The binder covered a stretch of β-sheet on a bacterial DUF1579 domain-containing protein. This surface was rich in threonine and serine, with exposed valine and isoleucine side chains among them and a few charged residues nearby.

Target sequence: MTQPIGQKAAIPNKSLEQFRVLVGTWDTVGTHPLVPEAKVHGRVSFEWIEGGAFLIERSEINDDPRFPSGLAIFGHDDDQEDCTIVYFDSRGVSRVIHTTLQDNVWKQWRNAPGFSQRSTTTISADGNSMTSVGELSKDGKTWEGDLSLIYTRVK

Starting minibinder sequence, 86 residues: SLGKFPSFVNAVLLKIEVLLESADLKNPEHKRLSKELKALAKEVRKEAERIKKSSLSAEEKREARQKLYQKYMQKAFAIARKMNAS

In silico complex, binder last:
Amino acid sequence: MTQPIGQKAAIPNKSLEQFRVLVGTWDTVGTHPLVPEAKVHGRVSFEWIEGGAFLIERSEINDDPRFPSGLAIFGHDDDQEDCTIVYFDSRGVSRVIHTTLQDNVWKQWRNAPGFSQRSTTTISADGNSMTSVGELSKDGKTWEGDLSLIYTRVK
Amino acid sequence: SLGKFPSFVNAVLLKIEVLLESADLKNPEHKRLSKELKALAKEVRKEAERIKKSSLSAEEKREARQKLYQKYMQKAFAIARKMNAS
């Protein structure tokens, strides 16, 4: 909502500028160990909210109901070096995920007792393609495959 | 076909497969680029097998596969750009 007093056009949050390349809508194709011989398809969008103060991600997998839809808000704790994502999905799960984007490599990670996750996403020089590799660990030492996604920009 | 490879290798092969599926084979440039993509996938499989059979530790193999992923993903992106431009 536009507010009447003192409101300026927001400049995107400086701490989130590295994620600007993500903005837009993407078709996804993915694989997961649970369905090793099949591809799953979805849609992901990223947009600025609150006048550029935050970035919101909305995601879904359209052709396999075992995969949840998701909502995530990117932010920065000014007491930390890395940005965070607060993630919510249709299973009722909420997680805090750390994230960086440097040199067209977008990293996300979450370390927790008994269940850690990380992903590496490589972004093309023209910003129209990206590919993520997801991994999980039950002991923080050995890592196994999780969801991997190919993103193709829609326009 | 897919899903039998380590995660980083599988991601490259998935990207290549998606590009092959999106090619318009009536377009001569897409047909040529599809041959390049098939050759690229063959190189990826050969390198993945070399890493698998090496004496590297499990962590070193993962690092090698991540380097393989970065290298071949950039090549796949370059082919995708040519395909989109034609």

Every structure and binding effect described here was computed, not measured.

In the starting model, helices 1 and 3 of the binder lay against the sheet. From helix 1, Phe8 rested on target Val133, Leu14 sat among target Gly30, Thr31, Lys39 and Ile150, and Glu17 and Glu21 paired with target Lys39. From helix 3, Tyr69, Met73 and Phe77 covered the area around target Thr122 and Thr131. Each candidate was compared with its parent, the best design up to that point.

The likely effect of N10V on the starting design was much weaker predicted binding. Binder Asn10, in helix 1, had hydrogen-bonded to target Thr31, and with valine there the binder could not be placed reliably. A valine side chain cannot make that bond, which may have mattered in this background.

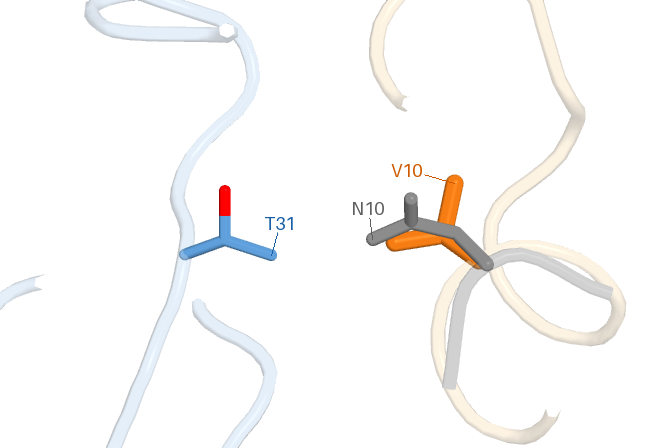
N10V beside target Thr31, with the old side chain in gray, the new one in orange and the target in blue. The close-ups each come from a single predicted structure, whose polar contacts are dashed; the discussion ignores those that don't recur across predictions.

R81A, compared with the same parent, produced tighter modelled binding. Binder Arg81, in helix 3, had leaned against target Asp126, whereas alanine made no lasting contact. Binder Tyr69 also lost its hydrogen bond to the backbone of target Thr122. These losses did not explain the improvement. R81A was carried forward.

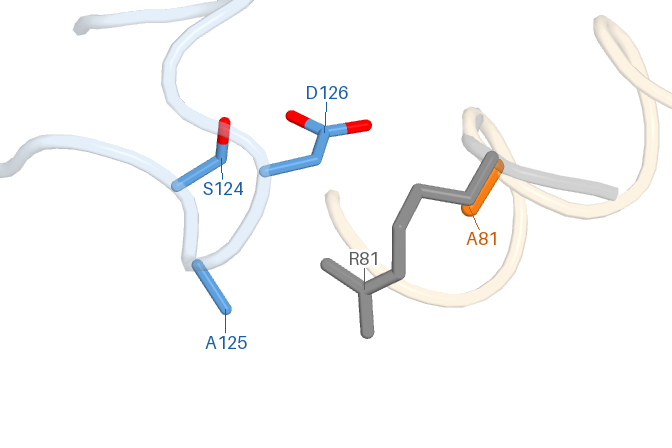
R81A near target Ser124, Ala125 and Asp126.

With N10V made on the new parent, predicted affinity appeared far lower. Binder Val10 only grazed target Thr31, to which asparagine had hydrogen-bonded. Binder Leu14 exchanged its contact with target Thr31 for one with Val29, and binder Phe77 came away from target Ser129. The asparagine may have helped to seat helix 1 in this parent, which was retained.

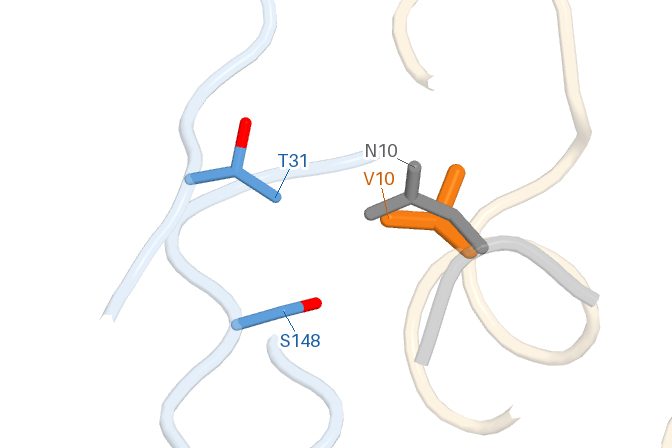
N10V with target Thr31 and Ser148.

Once S1M+R62F+F77Q was introduced, binding was expected to fall sharply relative to the parent, and no dependable bound arrangement emerged. In the parent, binder Ser1 hydrogen-bonded to target Glu37 from the N-terminal loop. In binder helix 3, Arg62 formed a salt bridge with target Glu135, and Phe77 lay across target Thr122, Ile123, Ser124 and Ser129. A hydroxyl, a charge and an aromatic ring left these sites together, so no one substitution could be blamed.

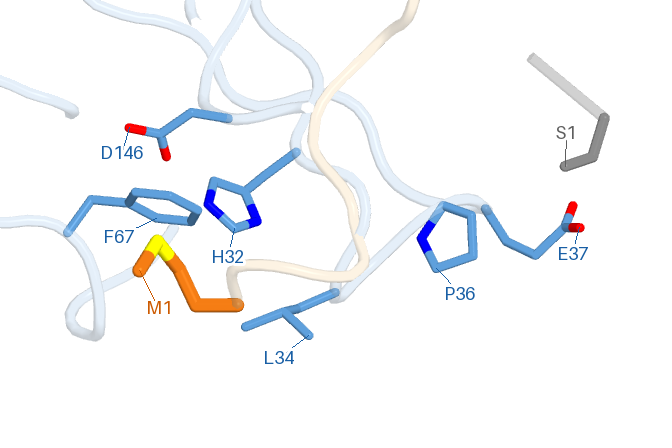
S1M laid onto the parent's pose, near target residues including Leu34, Pro36 and Glu37.

The likely effect of K15F was weaker computed binding. Binder Lys15, in helix 1, had rested against target Ile150. Phenylalanine kept that contact and also reached target Ser129, so the contacts alone did not account for the decline. A flexible, charged side chain may have suited this partly polar spot better than a ring.

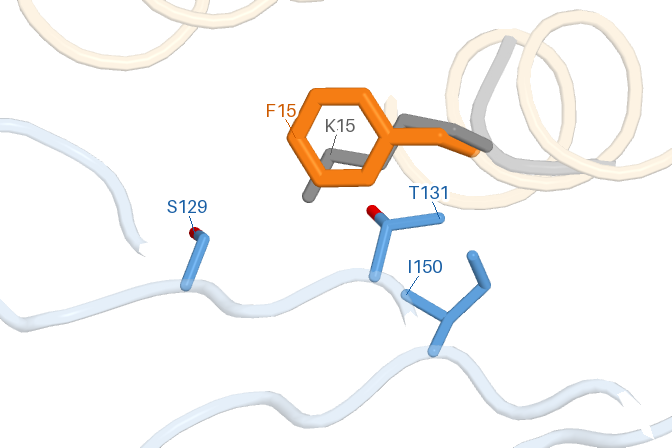
K15F with target Ser129, Thr131 and Ile150.

S1V produced much looser predicted binding than the parent. Binder Ser1 had offered a hydrogen bond to Glu37 in a target loop, and the valine variant found no convincing position on the target. Losing a small polar group beside a carboxylate was a plausible cause, although the effect was large for a terminal residue.

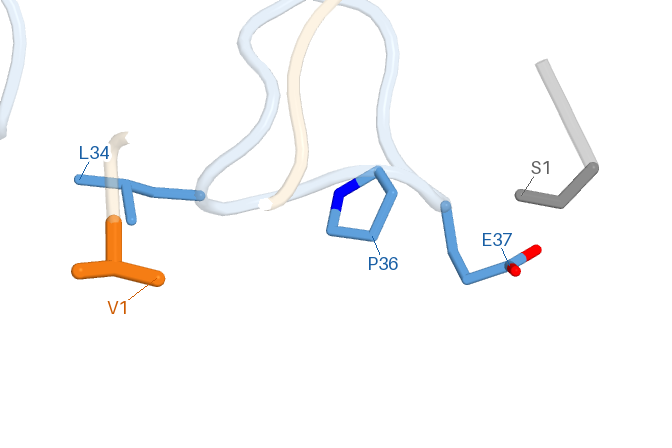
S1V laid onto the parent's pose, beside target Leu34, Pro36 and Glu37.

The modelled affinity of G3L+E21Q+Y69P seemed far lower than the parent's, and its placement was uncertain. Binder Gly3, in the opening loop, had only brushed target Pro36, while binder Glu21 had made a salt bridge with target Lys39. Binder Tyr69 had packed against target Thr122 and Val133 and hydrogen-bonded to Thr122 and the Thr131 backbone. Proline would remove that ring and could distort helix 3, making it a reasonable suspect, but its effect was not isolated.

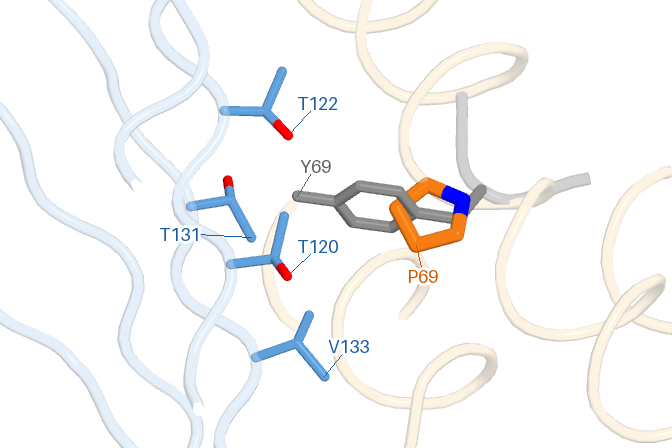
Y69P laid onto the parent's pose, over target Thr120, Thr122, Thr131 and Val133.

With L14H, binding was expected to decrease greatly relative to the parent. Binder Leu14 had filled the space among target Gly30, Thr31, Lys39 and Ile150, and the histidine variant gave no trustworthy complex. A flat, polar imidazole probably matched this patch less well than a branched hydrocarbon, which can pack against both isoleucine and the aliphatic stem of lysine.

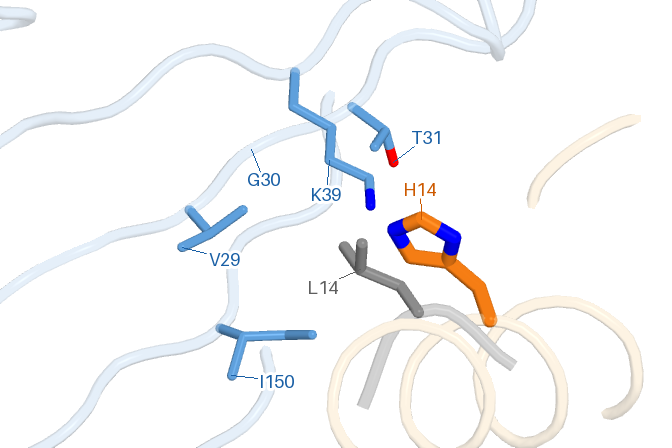
L14H among target Val29, Gly30, Thr31, Lys39 and Ile150.

The likely effect of A80E was stronger predicted binding. Binder Ala80, in helix 3, had made no persistent contact, but glutamate was long enough to hydrogen-bond to target Ser129. Binder Tyr69 regained its bond to the target Thr122 backbone, while binder Val18 lost contact with target Ile150. Giving the serine an acceptor may have steadied this end of helix 3. A80E joined R81A in the parent.

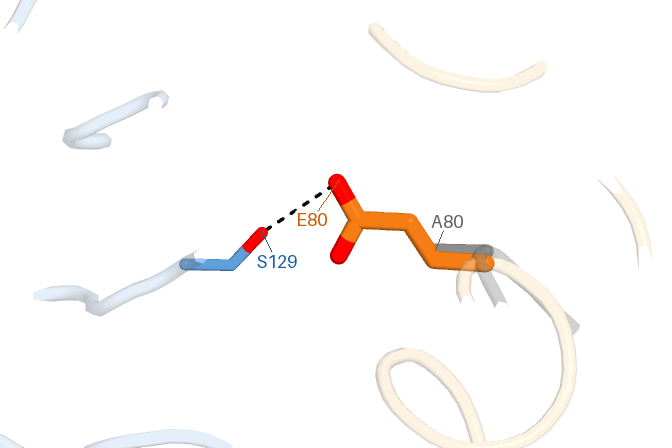
A80E beside target Ser129.

S22K, set against that parent, produced roughly equivalent computed binding. Binder Ser22, in helix 1, had no regular partner on the target, and the longer lysine just reached target Thr152. So light a touch apparently added little, and the parent was unchanged.

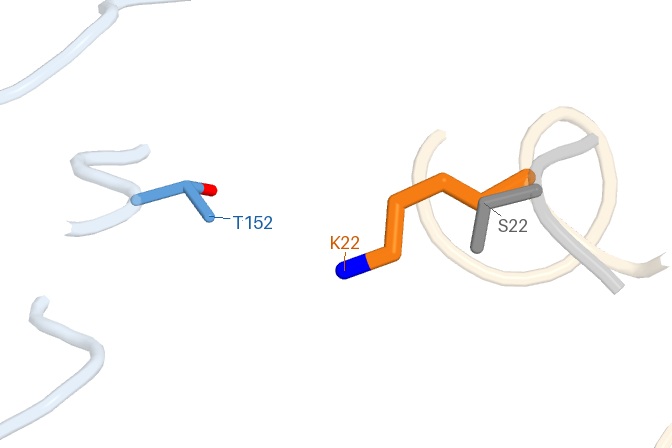
S22K beside target Thr152.

The predicted affinity of G3S+N10V+A39K seemed about the same as the parent's. Binder Ser3 settled against target Pro36, which glycine had only skimmed, and binder Val10 gave up the hydrogen bond to target Thr31. Binder position 39, in helix 2, had no steady contact as either residue. Binder Val18 recovered target Ile150, and binder Tyr69 lost its bond to the target Thr122 backbone. Valine was thus tolerated here, perhaps owing to the accompanying substitutions or to Glu80 in the parent. The candidate was not adopted.

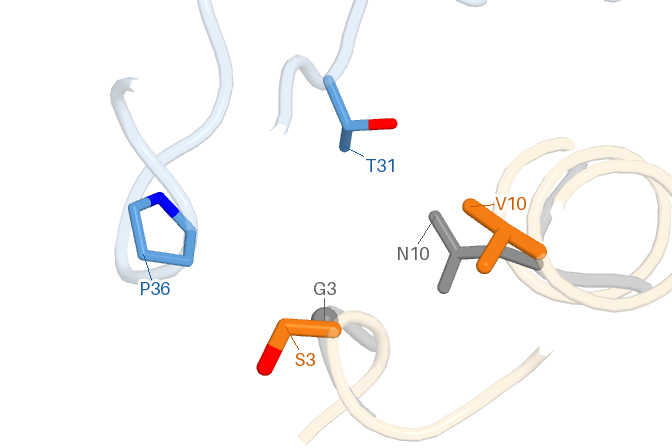
G3S and N10V with target Pro36 and Thr31.

Once F8Q was made, binding was expected to drop far below the parent's. Glutamine still touched target Val133 from helix 1, as Phe8 had. However, binder Asn10 lost its hydrogen bond to target Thr31, and binder Arg62 lost both its salt bridge to target Glu135 and its proximity to the like-charged target Arg118. The broad nonpolar ring probably seated the binder on the valine in a way that an amide could not.

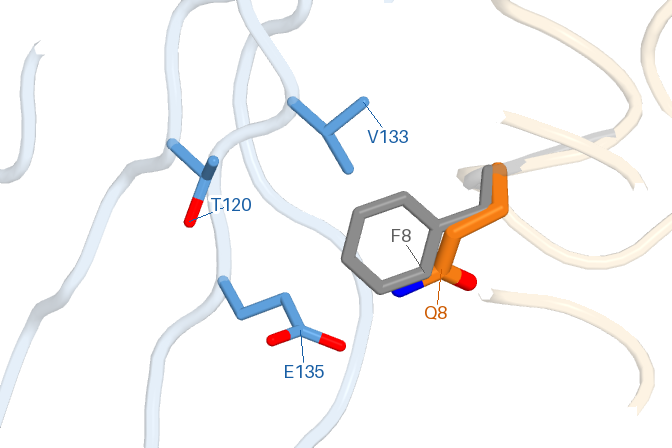
F8Q with target Thr120, Val133 and Glu135.

The likely effect of N10V+A11G+S22K was stronger modelled binding. Binder Val10 traded the hydrogen bond to target Thr31 for glancing contact with Thr31 and Ser148. Binder Gly11, like alanine before it, lay lightly against target Thr131, Val133 and Ile150, and binder Lys22 now hydrogen-bonded to target Thr152. Elsewhere in helix 1, Ser7, Phe8 and Leu14 gained packing against target Glu135, Thr120 and Ser148, respectively.

Removing the methyl group at position 11 may have let the helix fit more snugly, since S22K alone had changed little. A11G was never tested by itself, however, so the gain belonged to the combination. All three substitutions were carried forward.

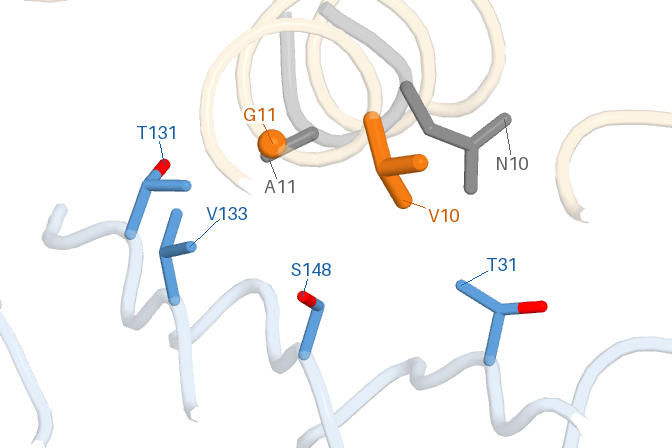
A11G and N10V facing target Thr31, Thr131, Val133 and Ser148.

L14Y produced looser predicted binding than this new parent. Tyrosine kept most of the leucine's neighbours, exchanged target Ser148 for Val29 and hydrogen-bonded to the target Gly30 backbone. Binder helix 3 also gained contacts with target Thr120, Ile123 and Met130, but binder Glu17 stopped packing against target Lys39. As with histidine, a polar ring seemed to fit less well than leucine, despite the added hydrogen bonds.

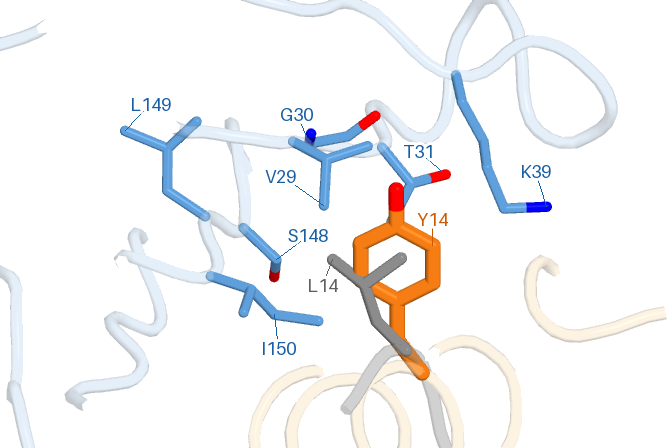
L14Y among target residues including Val29, Gly30, Thr31, Lys39 and Ile150.

The computed affinity of M73R+Q74L+F77W appeared far lower than the parent's, with no well-defined complex. In helix 3, binder Met73 had covered target Thr122 and Thr131, Gln74 had just met target Thr122, and Phe77 had spanned target Thr122 to Ser124 as well as Ser129. A charge in place of methionine or a bulkier ring could each have spoiled this packing, but the substitutions were not separated.

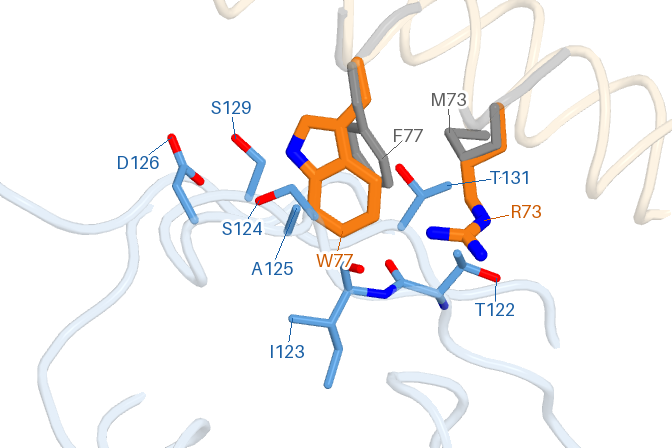
F77W and M73R laid onto the parent's pose, near target residues including Thr122, Ser124, Ser129 and Thr131.

With S1V+G11Q+K15Y, binding was expected to decrease relative to the parent. Binder Val1 lost the serine's faint contact with target Pro36 and Glu37. Binder Gln11 pressed on target Thr131 and Val133 and bonded to the backbone of Ser132 and Leu149. Binder Tyr15 kept target Ile150, adding packing on Thr131 and a hydrogen bond to Ser129.

The binder also shifted. Helix 3 gained contacts with target Thr120 and Thr131, while binder Ser7 left target Glu135 and binder Leu14 left target Gly30 and Lys39. The larger side chains may have levered helix 1 out of place, though none was tested alone on this parent.

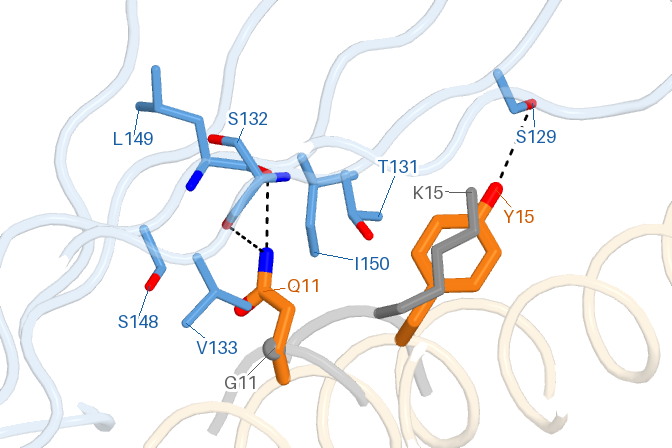
G11Q and K15Y with target residues including Ser129, Thr131, Val133 and Ile150.

The best design overall carried N10V+A11G+S22K+A80E+R81A. It ranked far above the starting design in predicted binding, and its interface was modelled with confidence.

Final sequence: SLGKFPSFVVGVLLKIEVLLEKADLKNPEHKRLSKELKALAKEVRKEAERIKKSSLSAEEKREARQKLYQKYMQKAFAIEAKMNAS

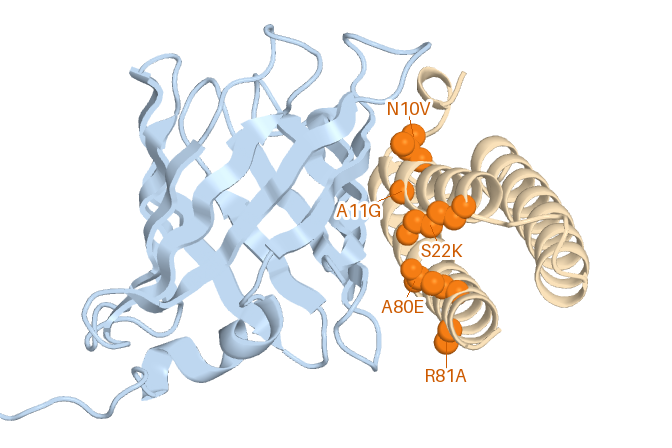
The final complex, with the target in pale blue, the binder in pale orange and the side chains that differ from the start as orange spheres.

Taken together, the predictions favored two helices lying against the sheet with well-fitted nonpolar side chains. The clearest evidence was in binder helix 1, where position 8 preferred phenylalanine to glutamine over target Val133, and position 14 preferred leucine to histidine or tyrosine beside target Thr31 and Ile150. In helix 3, Tyr69, Met73 and Phe77 supplied aromatic and flexible nonpolar packing around target Thr122, although they were only ever changed in combinations.

Around that core, the favored model paired binder Glu17 and Glu21 with target Lys39, binder Arg62 with target Glu135, binder Glu80 with target Ser129, and binder Lys22 with target Thr152. Alanine was preferred to arginine at binder position 81. Valine at position 10 depended on context: it was costly alone in the early parents, but favored together with Gly11 and Lys22.

The predictions disfavored polar replacements at binder positions 8 and 14, an aromatic ring at 15 and valine at 1, and, less certainly, bulk at 11 or proline at 69. On this surface, an extra hydrogen bond did not ensure better predicted binding, and seemed most useful where the existing packing stayed largely intact.